The target was an ABM domain-containing protein from Actinomycetes. Its binding site lay mainly on two helical stretches, one running from S64 to G75 and the other from E98 to G106. The first carried L68 and the acidic E69 and D72, and the second offered E98 beside the small side chains of A101, A102 and A105.

Target sequence: MSTSQQIRGTARITIHEGRLEEFRRLAARCVEIVRAEEPGTLEYAFYLDADGTHWLVHERYRDSAAGLEHMDNIGALMEELSQVCTMTGEVCGTPSPELRAALEAGGVTVYEPADSAW

The starting binder, a nanobody, had this sequence: QVQLVESGGGLVQPGGSLRLSCAASGITSDRYISGWYRQAPGKQRELVARSFFRTITEYADSVKGRFTISRDNDKSTVYLQMNSLKPEDTAVYYCNIVLIDFPDNTSTESWGQGTQVTVSS

Here is the predicted structure of the unmutated complex.
């Protein structure tokens, strides 16, 4: 399996005061969408700190089209999420021109591959 | 084959408004990136506004707060609402659509022929 096309991302989430339960509901909805509709999303995992205030989401997409499909699929939920948390993120890989443009417009930093043990 | 036809351009006084329309035919899905670009005489074509599906919109700094990109998927039409127009907005405006085939990881870019917008007193 070629990994040269894969796109990896990390979202860093800070939950707004008092909004954790609403965030969990929206996040669960995102997970359901990914599971049901995104065969190209290879990893979509949520992690949290001890009090649930800061979360990380690790994402891995088979290719740029899978990343764009995820972006389209969760679009409506992103507006709701923006009301309950603050998100930042970065992406590693070599995105297509279309995905790169979308990431840059969204304020996501793209890191290109450099050195790898594998 | 996707074809794009712009309309709604014309002559308008500074401070006026116009709404550009881009009618798309041959579109096979609503899953596309859409945008408006403009080219003034002697200048390179520049991005004015771009919408990535339904989630992210991007505007040139010179038009932020004055221009709004939108779409009507039922009519396969993309719009650019232009308010508070200035002489420096004078240009030919072009519609652009990038249709993405997610299973094949391919894209098809289409351009309209352009519509003239002239802002002068």

Residues were numbered sequentially along each chain, not by an antibody scheme. All structures and effects described here were computed rather than measured, and may not reflect real binding. Each mutant was made from, and compared with, the best design up to that point, termed the baseline. Substitutions always refer to the binder.

F53→S replaced a CDR2 ring that lay against target L68 and D72. Introducing it sharply decreased the predicted affinity, and the complex could no longer be modelled reliably. Serine was probably too small and polar to cover the leucine.

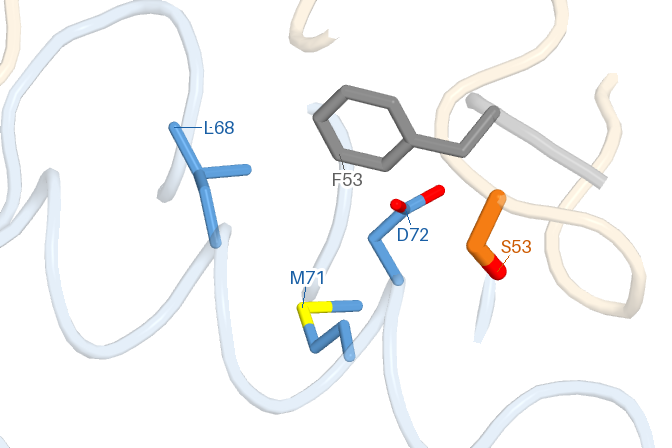
F53→S beside target L68, M71 and D72, with the old side chain gray, the new one orange and target residues blue. In every panel, a dashed line is a polar contact in that particular model; the description keeps to bonds found in a majority of the models.

In I33→Y + F52→Y + N105→R, the original isoleucine touched target E98, and the phenylalanine covered target A101, A102 and A105. The asparagine met target D63 and A65, hydrogen bonding to the latter's backbone. Relative to the baseline, predicted affinity was greatly lowered, and the binder's placement became uncertain. Each new side chain was larger, so crowding was plausible, but none could be singled out.

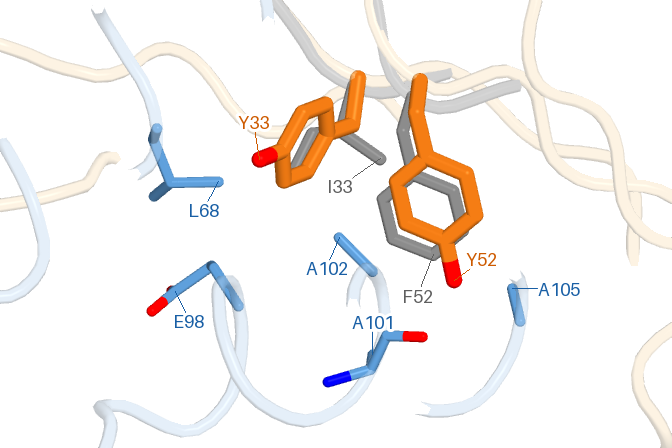
F52→Y and I33→Y, overlaid on the baseline pose, near target E98, A101, A102 and A105.

V98→I altered a CDR3 valine that rested against target E98. When it was introduced, predicted binding held about steady, and the baseline was kept. Isoleucine made the same contact, suggesting room for an extra carbon but little benefit from it.

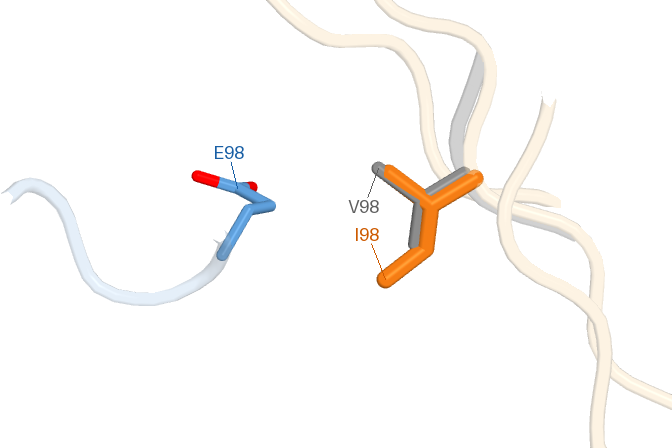
V98→I next to target E98.

F53→M + R54→G + F102→Y changed the ring on target L68 and D72, an arginine salt-bridged to target D72, and a CDR3 ring lying across target A65, L68 and E69. This mutant lost much of its predicted affinity and had no dependable binding geometry. Both rings bordering target L68 had been altered, which may have disturbed its nonpolar cover, although the glycine's effect could not be separated.

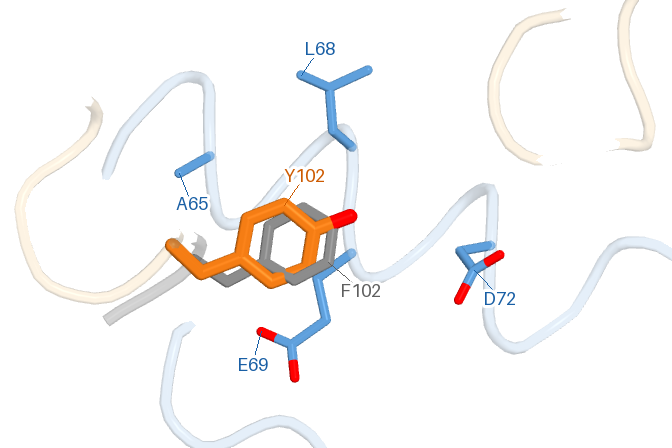
F102→Y with target A65, L68, E69 and D72.

R31→S + F52→L + S107→K removed a CDR1 arginine that formed salt bridges with target E69 and D72 and a hydrogen bond with target N73. It also replaced the ring over the target's alanine patch and a serine hydrogen bonded to target E98. Introducing the three markedly decreased predicted affinity, leaving the docking unresolved. Any attraction between the lysine and target E98 apparently did not offset the other changes.

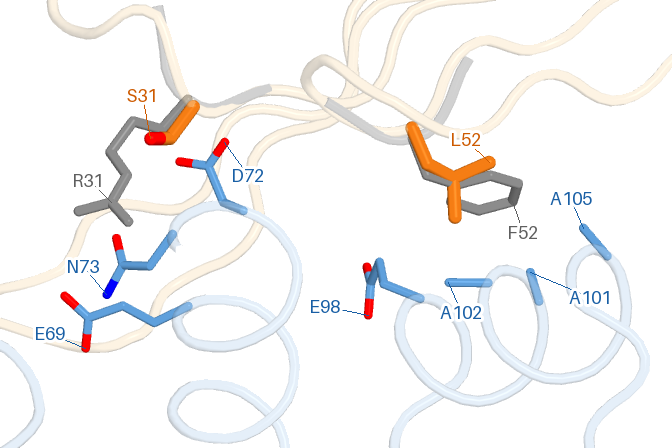
F52→L and R31→S, overlaid on the baseline pose, with target E69, D72, N73, A101, A102 and A105.

F52→V + E58→V + F102→R involved two residues touching target A105, along with the ring across target A65, L68 and E69. Predicted affinity fell far below the baseline, and no trustworthy arrangement emerged. Although arginine could in principle pair with target E69, losing an aromatic ring from each helix probably cost more.

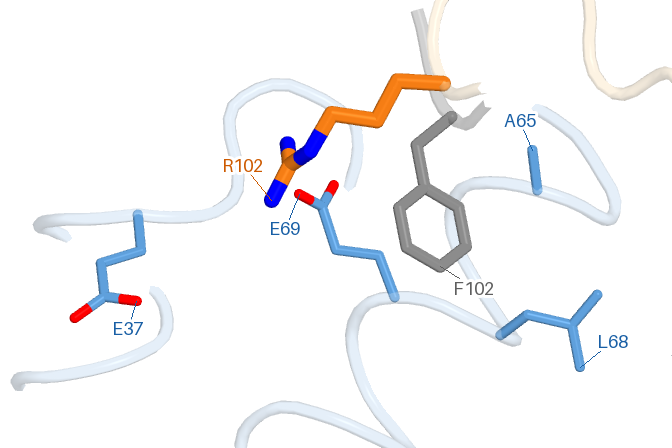
F102→R, overlaid on the baseline pose, near target A65, L68 and E69.

V98→Q + I100→L + F102→L reworked CDR3, where the valine and isoleucine contacted target E98 and the ring contacted target A65, L68 and E69. When these were introduced, predicted binding declined steeply, and contacts could not be assigned. The leucines preserved nonpolar character, so side-chain shape may have mattered, though the polar glutamine could equally have been responsible.

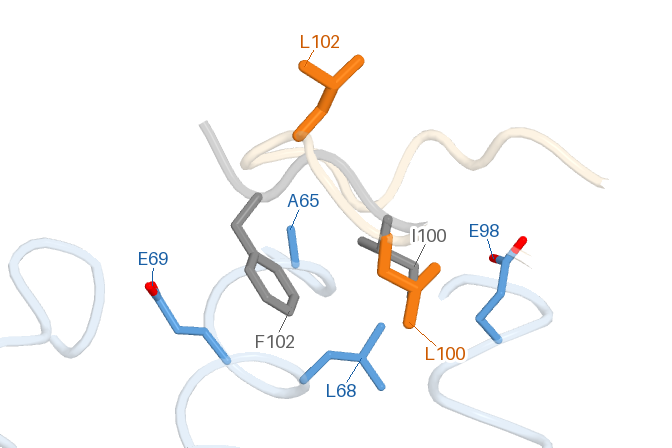
F102→L and I100→L, overlaid on the baseline pose, with target A65, L68, E69 and E98.

R31→S + F102→L + N105→R replaced the arginine paired with target E69 and D72, the ring on target L68, and the asparagine bonded to the backbone of target A65. The mutant suffered a large loss of predicted affinity, and its position was poorly defined. All three original residues had engaged the same helix, which likely lost both polar and nonpolar support.

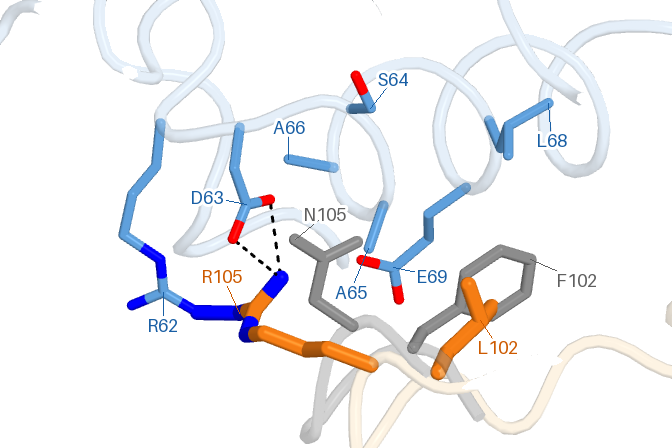
N105→R and F102→L near target D63, A65, L68 and E69.

F53→W enlarged the ring that sat on target L68 and D72. Introducing it strongly decreased predicted affinity and yielded no credible complex. Together with the serine result, this suggested that the position required a close fit, which neither a small polar group nor a bulkier aromatic supplied.

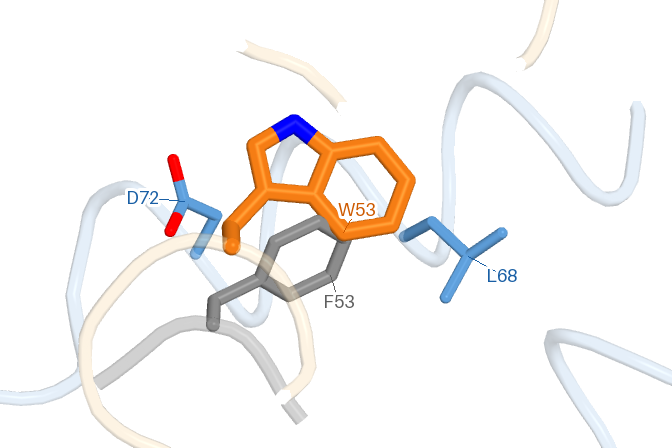
F53→W beside target L68 and D72.

R31→N changed only the arginine that engaged target E69, D72 and N73. Compared with the baseline, predicted affinity was much lower, with no reliable binding mode. Asparagine can donate hydrogen bonds but is short and neutral, so the arginine's reach, charge or both were probably needed at this acidic patch.

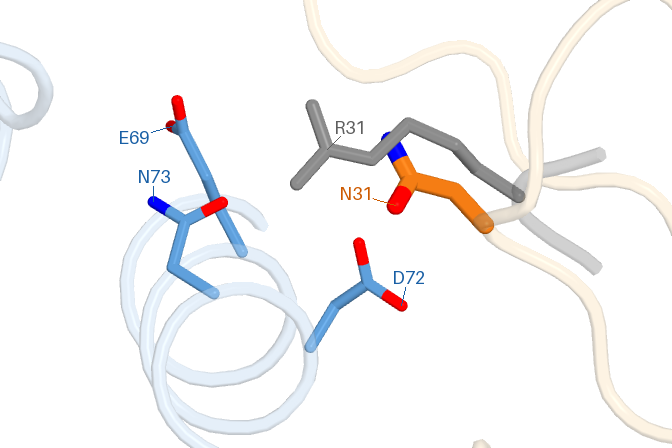
R31→N facing target E69, D72 and N73.

R31→Y + R50→G + F53→M replaced that same arginine, another that only grazed target A101, and the ring on target L68 and D72. When they were introduced, predicted binding declined severely, and the binder could not be placed with assurance. Positions 31 and 53 had each proved sensitive alone, so the result said little about position 50.

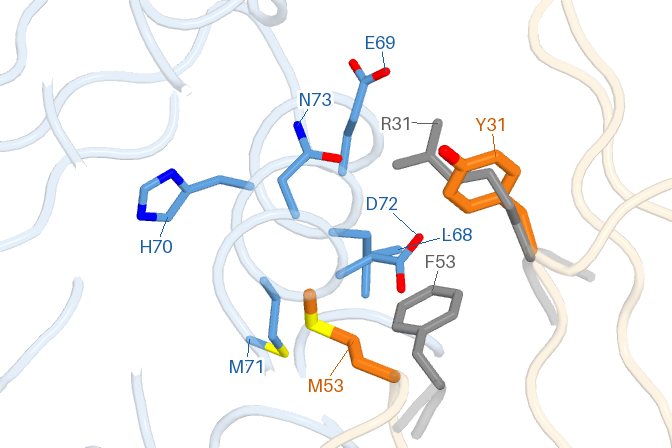
F53→M and R31→Y, overlaid on the baseline pose, with target L68, E69, D72 and N73.

R31→F + R50→Q + F102→S affected the salt bridges to target E69 and D72, the marginal contact with target A101, and the ring across target A65, L68 and E69. This mutant lost a great deal of predicted affinity, and its interface remained undetermined. A ring opposite acidic residues and a small polar group opposite leucine both seemed poor chemical matches.

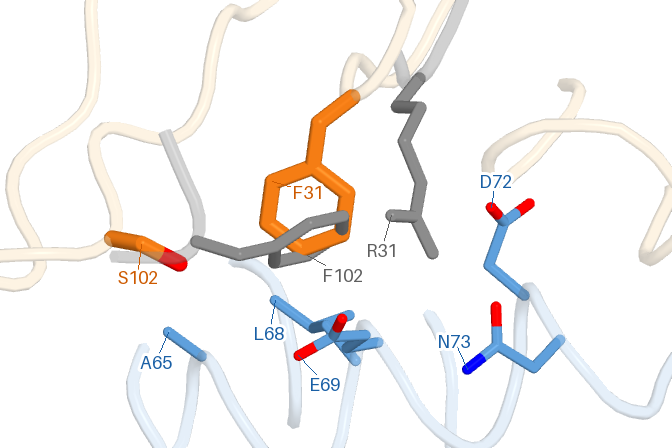
R31→F and F102→S near target A65, L68, E69, D72 and N73.

R54→S + I56→L + V98→I replaced the CDR2 arginine salt-bridged to target D72, an isoleucine that only brushed target M71, A102 and A105, and the valine on target E98. Introducing them greatly increased predicted affinity, and this mutant became the baseline. Binder S54 made no persistent contact, whereas L56 settled against target A102, A105 and G106. Binder I98 still touched target E98, and the unchanged I100 now also reached target L68.

Leucine branches farther from the backbone than isoleucine, which may have let it fit this shallow surface more closely. V98→I had been neutral alone, pointing toward the CDR2 pair, but neither of those was isolated. The salt bridge from position 54 was evidently dispensable in this combination.

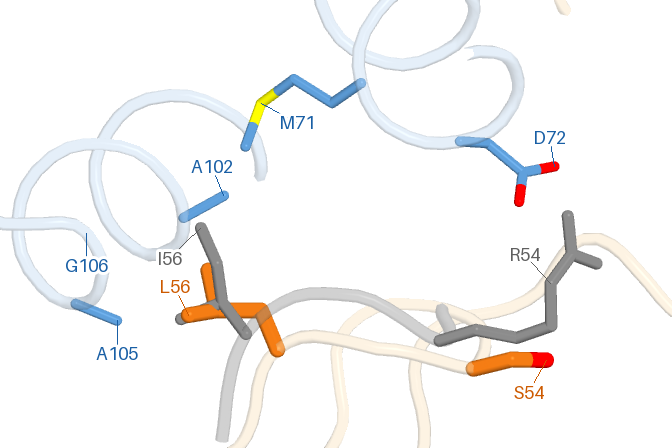
I56→L and R54→S with target M71, D72, A102, A105 and G106.

In I33→V + F102→L + S107→F, the original isoleucine and serine both met target E98, the latter through a hydrogen bond, while the ring spanned target A65, L68 and E69. Relative to the new baseline, predicted affinity was sharply lowered, and the modelled placement was unreliable. Phenylalanine could not reproduce the serine's hydrogen bond, and the smaller residues at 33 and 102 may have loosened the fit.

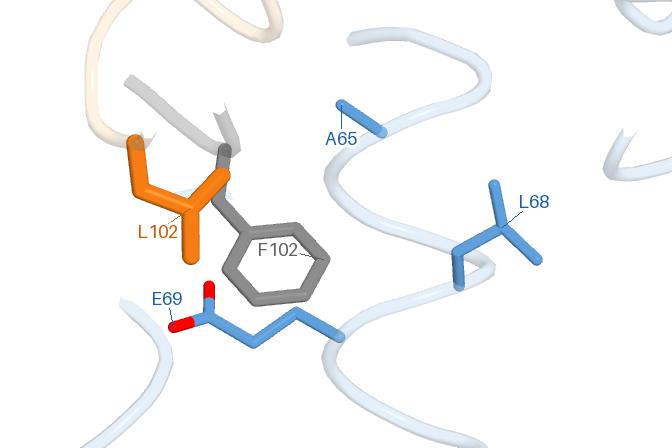
F102→L, overlaid on the baseline pose, beside target A65, L68 and E69.

F52→Y + T55→I + L56→F changed CDR2 residues that contacted, respectively, the target's alanine patch, target G75, and target A102, A105 and G106. When they were introduced, predicted binding declined substantially. Binder Y52 kept target A101 and A102 but lost A105, and binder I55 stayed on target G75. Binder F56 touched target M71 instead of the leucine's partners. The added bulk probably spoiled the fit around target A105, though no substitution was tested separately.

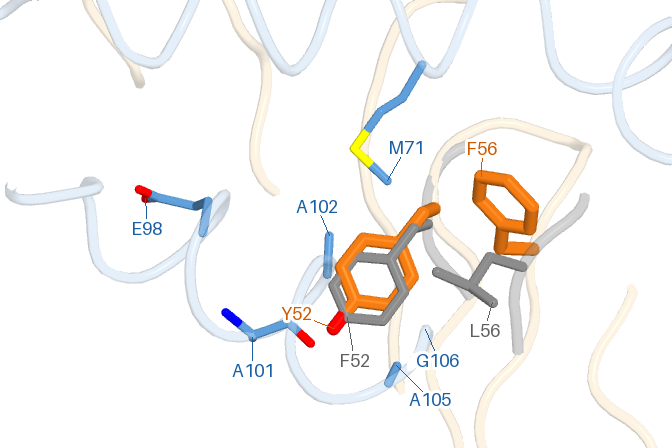
F52→Y and L56→F with target M71, A101, A102, A105 and G106.

D104→T replaced a CDR3 aspartate that had no lasting contact with the target. The mutant gained predicted affinity and became the baseline. Threonine made no stable contact either, so direct interactions did not explain the gain. Removing a negative charge near an acidic site, or altering the loop's preferred shape, may have contributed.

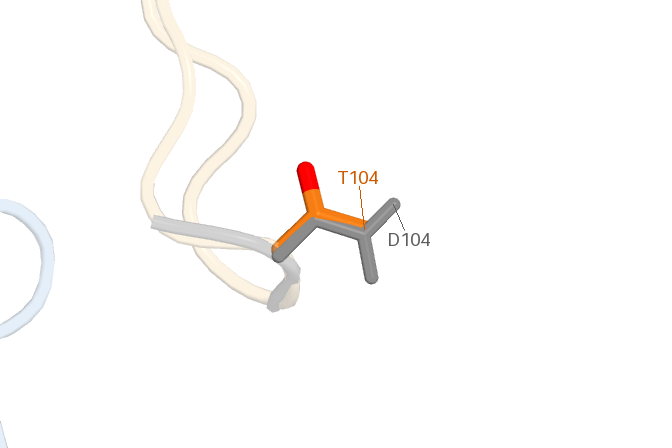
D104→T, with no target residue close enough to be drawn.

The best design overall carried R54→S + I56→L + V98→I + D104→T. It had a confidently modelled interface and was predicted to bind far better than the starting nanobody.

Final sequence: QVQLVESGGGLVQPGGSLRLSCAASGITSDRYISGWYRQAPGKQRELVARSFFSTLTEYADSVKGRFTISRDNDKSTVYLQMNSLKPEDTAVYYCNIILIDFPTNTSTESWGQGTQVTVSS

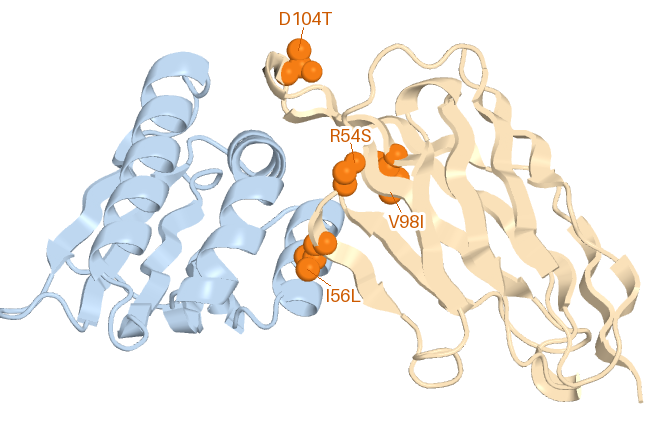
The final complex, with the target pale blue, the binder pale orange and side chains differing from the start as orange spheres.

On the target's first helix, the predictions favored a long, positive side chain at binder position 31, facing target E69, D72 and N73, and phenylalanine at 53, against target L68. Single substitutions supported both choices. Binder F102 and I100 added nonpolar cover over target A65 and L68, while binder N105 bonded to the backbone of target A65. Every mutant lacking F102 fared far worse, although it was never changed alone.

On the second helix, the predictions favored closely fitting nonpolar groups, with binder F52 and L56 over the target's alanines and G106. Target E98 was met by binder I33, I100, valine or isoleucine at 98, and a hydrogen bond from S107. These preferences rested mostly on modelled contacts and combined substitutions. The predictions argued against neutralizing R31, shrinking or enlarging F53, and adding bulk at 52, 55 and 56 together. They accepted serine at 54 and preferred threonine to aspartate at 104, leaving R31 to supply the salt bridges within a closely fitted nonpolar interface.